The target is a glycosyltransferase family 92 protein from Lactuca, possibly a single domain of it.

Target sequence: MWHVRLLNTPFNPKVVYDGHPTLFTIKLYHGGEFTKYPDVRYIDGTVNYVDMVDIDEFSVHELDAIMKGFRYGFPPVIYYHFLVPGGDFHFGLRPLGNDQDVANFSQYASEHKVMKVYTECNVRVSGLSILSM

Starting antibody Fv, numbered sequentially along VH and along VL: VH: DVQLQESGPSLVKPSQTLSLTCSVTGDSHRARSISWIRKFPGNRLEYMGYVRKNGEATYNPSLKSRISITRDTSKNQYYLDLNSVTTEDTATYYCANGTLVYWGQGTLVTVSA VL: DIVLTQSPATLSVTPGNSVSLSCRASQSLFFFLHWYQQKSHESPRLLIKAISTRASGIPSRFSGSGSGTDFTLSINSVETEDFGMYFCQQQLNNHVTFGGGTKLEIK

Predicted starting complex, target first:
Amino acid sequence: MWHVRLLNTPFNPKVVYDGHPTLFTIKLYHGGEFTKYPDVRYIDGTVNYVDMVDIDEFSVHELDAIMKGFRYGFPPVIYYHFLVPGGDFHFGLRPLGNDQDVANFSQYASEHKVMKVYTECNVRVSGLSILSM
Amino acid sequence: DVQLQESGPSLVKPSQTLSLTCSVTGDSHRARSISWIRKFPGNRLEYMGYVRKNGEATYNPSLKSRISITRDTSKNQYYLDLNSVTTEDTATYYCANGTLVYWGQGTLVTVSA
Amino acid sequence: DIVLTQSPATLSVTPGNSVSLSCRASQSLFFFLHWYQQKSHESPRLLIKAISTRASGIPSRFSGSGSGTDFTLSINSVETEDFGMYFCQQQLNNHVTFGGGTKLEIK
């Protein structure tokens, strides 16, 4: 059963999850956005840690529940990506939106114990931010 | 919503095998691993073990020599077998999901001659 | 085995008063301490997860606190529906144990 870590709480997932093959932590980047190609970065966001996430119970529905706890609603729609451990945003950023994506994510979570997840709200029109007016 | 429901015999004789079924209905993705827990007379709770969605099981060491937890994913059913029961195994048996958030209603099993 | 010792075994309270229930662990638990309520003829209900996080739908009069080996469930202004059994539960090293329970009853 997952929970959001209080700020400045000491927590070493590799030590704490020893003997817990299905538990992992999400390092959650939220409230920000990705910059445009070619130098993709995640900017203007906040970071929180979500501990005791269980691979066997995890789904996009659980991500939505976590985001609801941060007062993000639906609408707007929230898009999720994860970073392959050791990857960069150019090569290693993957979508996290359906059961196949969760299966791919879970393969990394069992070994790495901390997974980076990035959130993005709604489609942004490039540079103009116009919904036509 | 997900529903869990235990079924099986309410009376088992000493030395026999206690066999129970947990049936999962509704939002079954919320219960992809299943735990078994029992409550003895006197309100003591004991965690018995669980089976992961991949079929691997983990057991309470005190029961490991006589317990088996298995599943049939095509039926959304999960099974508890407890061998060589004694009157000390009389308890209310619960199934729950792996995170112990969703619980069945429980079933009382009495072990007596 | 990690032993969880709950005290008192029985706690009598007049509705409207506040109470605290204790759970002590034989070793440090990190965040692996949870609280359940069980009323007569009902299944256990998750109240508090990870020491202090209320589960979905749990009234704000329930709160959890503690660290290391000493944990507390607090109920402010007890209501008549709150009477029943309360259990702490730990899962360190994926080895789940429960406390012996505290019975909350009407005074």

Nothing here has been tested in an assay, so every structure and every effect on binding is a model's prediction.

## VH glycine 98

What happens if VH G98→Y puts a large ring into CDR-H3? The design is predicted to bind much more weakly. The glycine only grazes the target's E57, and with tyrosine the antibody has no reliable placement on the target. There may be too little room for the ring, or the loop may need glycine's flexibility.

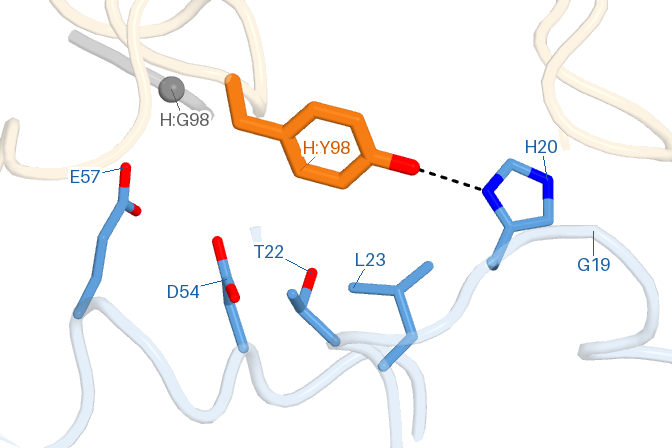
VH G98→Y near the target's H20, T22, L23, D54 and E57, with the old side chain gray, the new one orange and target residues blue. In every panel, a dashed line is a polar contact in that particular model; some don't hold up in repeat predictions, and the text doesn't count them.

## VL leucine 92

How does a charge fare in CDR-L3, with VL L92→K? This design is predicted to bind more tightly and becomes the template, the best so far and the base for further substitutions. Both side chains merely brush the target's H20. Nearby, VL F31 trades the target's T9 for V16, and VL H34 reaches the target's M52, so the benefit may be indirect.

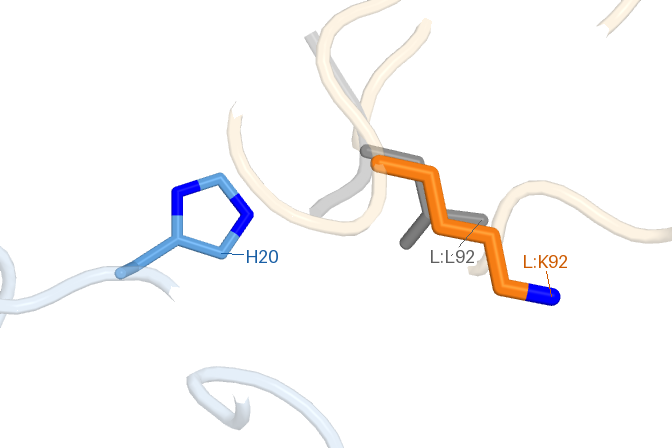
VL L92→K beside the target's H20.

## VH serine 33

What does removing a small side chain, VH S33→G, do in CDR-H1? Weaker binding is predicted, and the template stands. Either residue lies only lightly against the target's D56 and E57. VH R32 and Y50 even gain hydrogen bonds around the target's I55 and D56, so the contacts leave the decline unexplained.

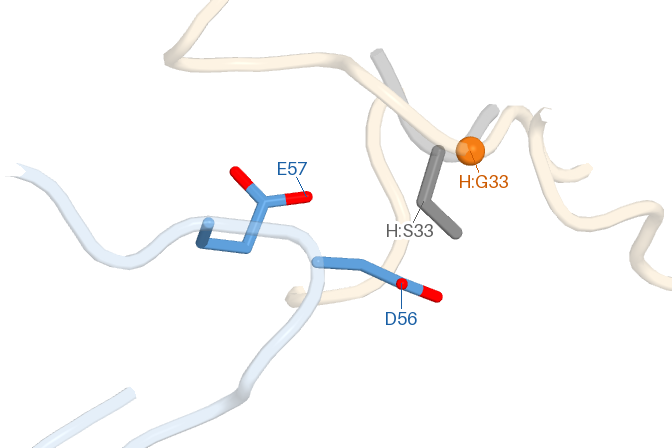
VH S33→G with the target's D56 and E57.

## VL positions 31, 49 and 91

What follows from combining VL F31→R, K49→M and Q91→T? The design is predicted to bind far more weakly and has no dependable pose. In the template, VL F31 lies against a largely hydrophobic patch that includes the target's F11, V16, Y17 and M52. VL K49 rests on the target's M1 and hydrogen-bonds to the backbone of W2, while the backbone of VL Q91 bonds to the target's H20. Arginine may suit that patch poorly, and methionine cannot donate lysine's hydrogen bond, but no single substitution can be blamed.

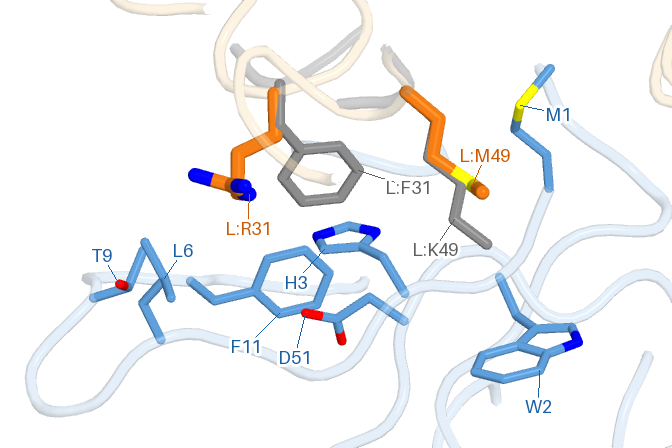
VL F31→R and K49→M laid onto the template's pose, near the target's M1, W2, H3 and F11.

## VL phenylalanine 31

And if VL F31→P is made alone in CDR-L1? The model predicts tighter binding, making this the new template. Proline keeps the target's F11 and V16 but gives up H3, Y17, D51 and M52, while the backbone of VH T99 gains a hydrogen bond to the target's E57. A compact, rigid ring may shape the loop well enough to outweigh the lost packing.

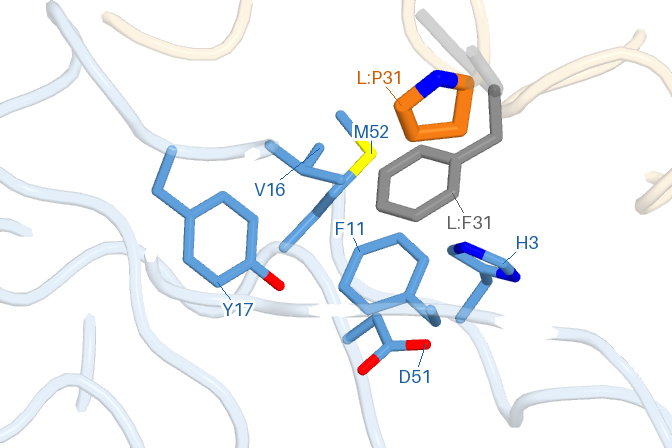
VL F31→P among the target's H3, F11, V16, Y17, D51 and M52.

## Substitutions in three loops

How do VH H29→N, VH T99→R and VL K92→L work together? They are predicted to bind much more weakly than the template, which stays. VH N29 gains a hydrogen bond to the target's D99. VH R99 forms a salt bridge with the target's D54 and a hydrogen bond to T22, but loses threonine's packing on M1. Restoring VL L92 undoes an earlier gain and may account for some of the drop. New polar contacts are no guarantee of a better design.

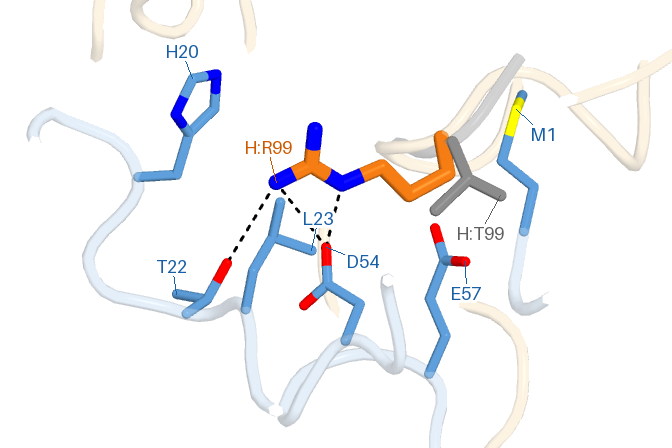
VH T99→R with the target's M1, T22, L23, D54 and E57.

## VH 52 and 101 with VL 94

What about VH R52→Y, VH V101→L and VL N94→F? Far weaker binding is predicted, with no convincing pose. In the template, VH R52 forms a salt bridge with the target's D56, VH V101 skims the target's M1, and the backbone of VL N94 bonds to the target's H20. Losing the charge pair is one plausible cause and added bulk another, but this design cannot separate them.

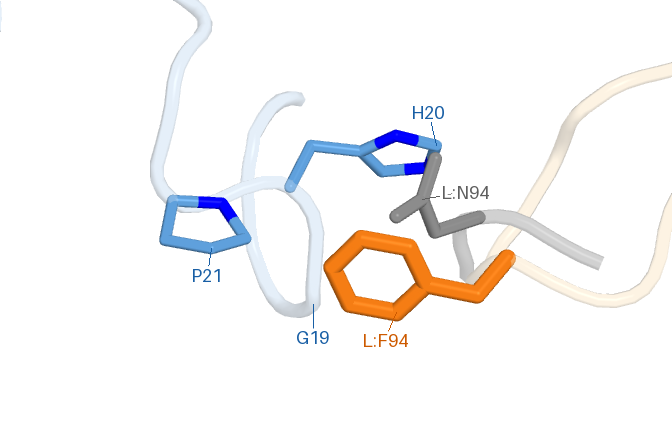
VL N94→F beside the target's G19, H20 and P21.

## VH serine 33 on a different template

Does VH S33→G behave differently with VL P31 in place? It is again predicted to bind more weakly. Some hydrogen bonds appear elsewhere, but VH R30 loses its salt bridge to the target's E62, and VH R52 and K53 stop packing against the target's T22 and D56. Glycine may unsettle the surrounding loops.

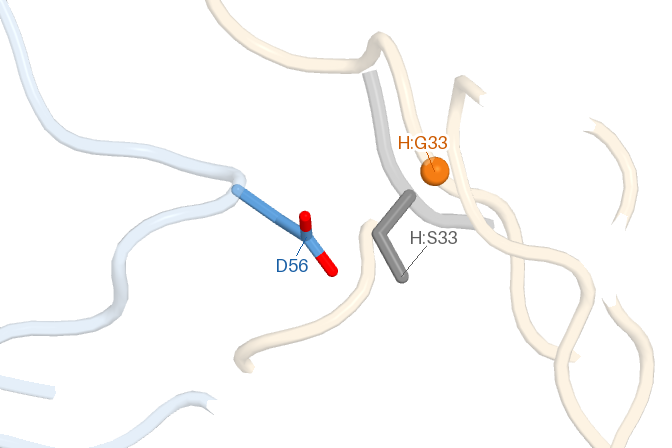
VH S33→G near the target's D56.

## VH 29 and 99 with VL 33

What comes of the nonpolar set VH H29→V, VH T99→V and VL L33→F? The design is predicted to bind more tightly, and all three enter the template. Similar in shape to threonine, VH V99 still packs against the target's M1, D54 and E57, though the hydrogen bonds to E57 go. Neither VH V29 nor VL F33 touches the target consistently.

Elsewhere, the backbone of VH K53 gains a bond to the target's D56, VL N94 now bonds to the target's H20 through its side chain instead of its backbone, and the VH R30 salt bridge disappears. The credit belongs to the set as a whole.

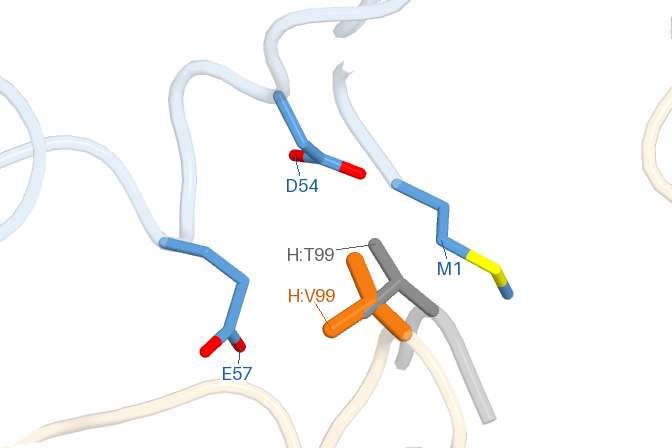
VH T99→V against the target's M1, D54 and E57.

## VL asparagine 94

How does a shorter polar residue do, with VL N94→S? The prediction is weaker binding. Asparagine hydrogen-bonds to the target's H20, whereas serine makes no lasting contact, probably for lack of reach. A backbone bond to that histidine also shifts from VL N93 to VL K92.

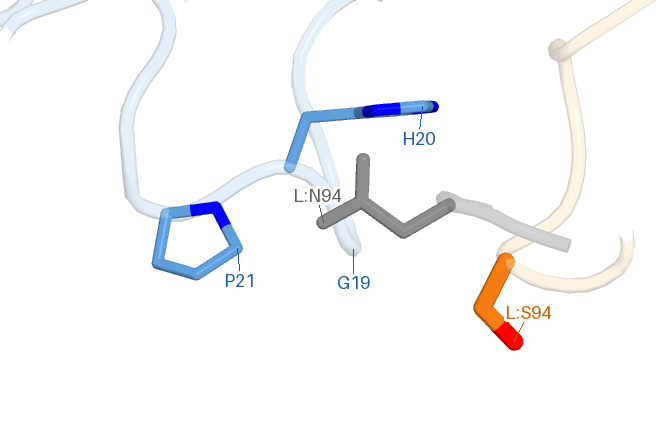
VL N94→S with the target's G19, H20 and P21.

## Asparagine at VH 52

What does VH R52→N do in CDR-H2? This design is predicted to bind more weakly. Arginine packs against the target's T22 and pairs with D56, which the short, neutral asparagine hardly reaches. VH K53 also loses its backbone bond to that aspartate.

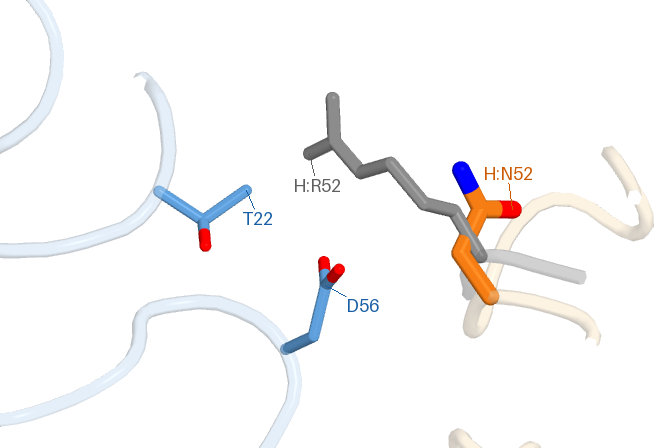
VH R52→N near the target's T22 and D56.

## Histidine at VH 33

What if the serine grows, with VH S33→H? Binding is expected to be weaker. Histidine packs against the target's D56 as serine does, but VH K53 loses its hold on that residue. With glycine also disfavored, serine may be the size that best supports its neighbors.

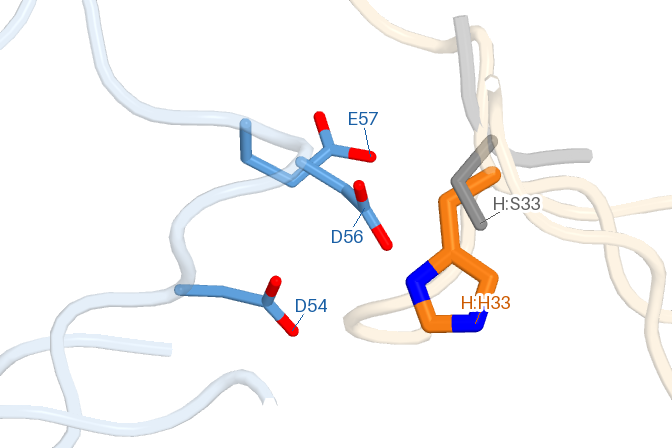
VH S33→H with the target's D54, D56 and E57.

## Glutamine at VH 52

How does VH R52→Q, longer than asparagine, compare with the template? It too is predicted to bind more weakly. Glutamine only brushes the target's T22 and D56, suggesting that polarity cannot replace arginine's reach and charge.

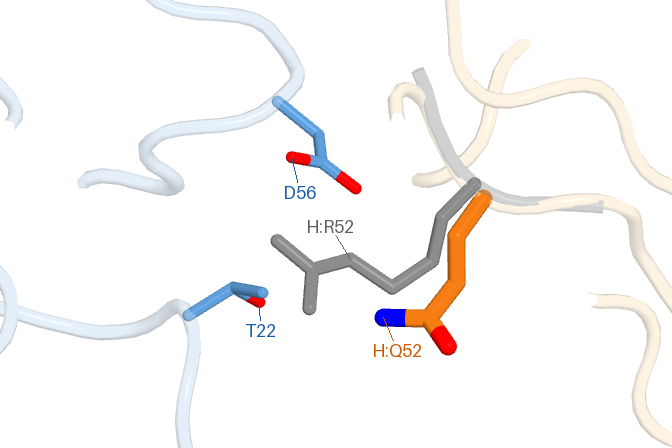
VH R52→Q beside the target's T22 and D56.

## Valine at VH 52

And what of the hydrophobic VH R52→V? It is predicted to bind much more weakly. Valine packs against the target's D56 but cannot pair with its charge, and VH K53 loses its contacts there. New hydrogen bonds from VH S33 to the target's E57 apparently fail to compensate.

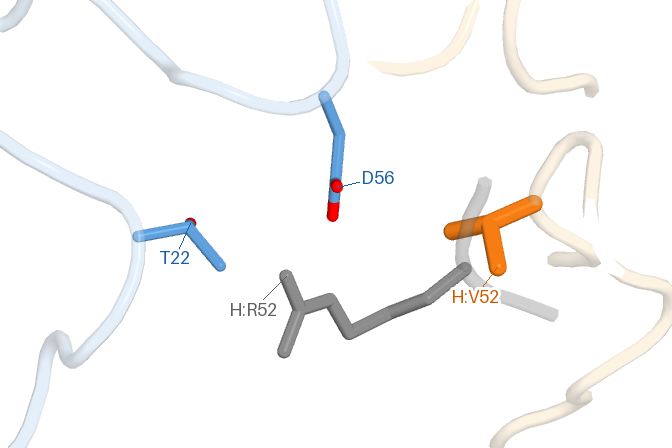
VH R52→V with the target's T22 and D56.

## What this target favors

The best design carries VH H29→V and T99→V with VL F31→P, L33→F and L92→K. It has a confidently modelled interface and is predicted to bind much more tightly than the starting antibody.

Its sequence: VH: DVQLQESGPSLVKPSQTLSLTCSVTGDSVRARSISWIRKFPGNRLEYMGYVRKNGEATYNPSLKSRISITRDTSKNQYYLDLNSVTTEDTATYYCANGVLVYWGQGTLVTVSA VL: DIVLTQSPATLSVTPGNSVSLSCRASQSLFPFFHWYQQKSHESPRLLIKAISTRASGIPSRFSGSGSGTDFTLSINSVETEDFGMYFCQQQKNNHVTFGGGTKLEIK

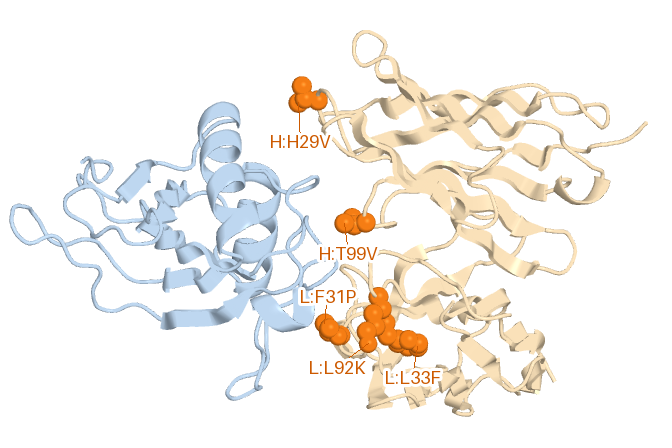
The whole final complex, with the target pale blue, the binder pale orange and side chains that differ from the start as orange spheres.

At the target's acidic D56, the predictions favor a long, positive arginine at VH 52, supported by VH K53 and a small serine at VH 33. On the hydrophobic patch of the target's F11, V16, L23 and M52, they favor nonpolar rings: VL F30, P31 and F32. The target's H20 takes hydrogen bonds from the backbone of VL N93 and the side chain of VL N94, with lysine preferred over leucine nearby at VL 92. VH V99 and VL H34, L46 and K49 surround the target's M1, and that lysine also bonds to the backbone of the target's W2.

The predictions argue against tyrosine at VH 98, neutral residues at VH 52, glycine or histidine at VH 33, and serine at VL 94. They also discourage judging a design by its added contacts alone.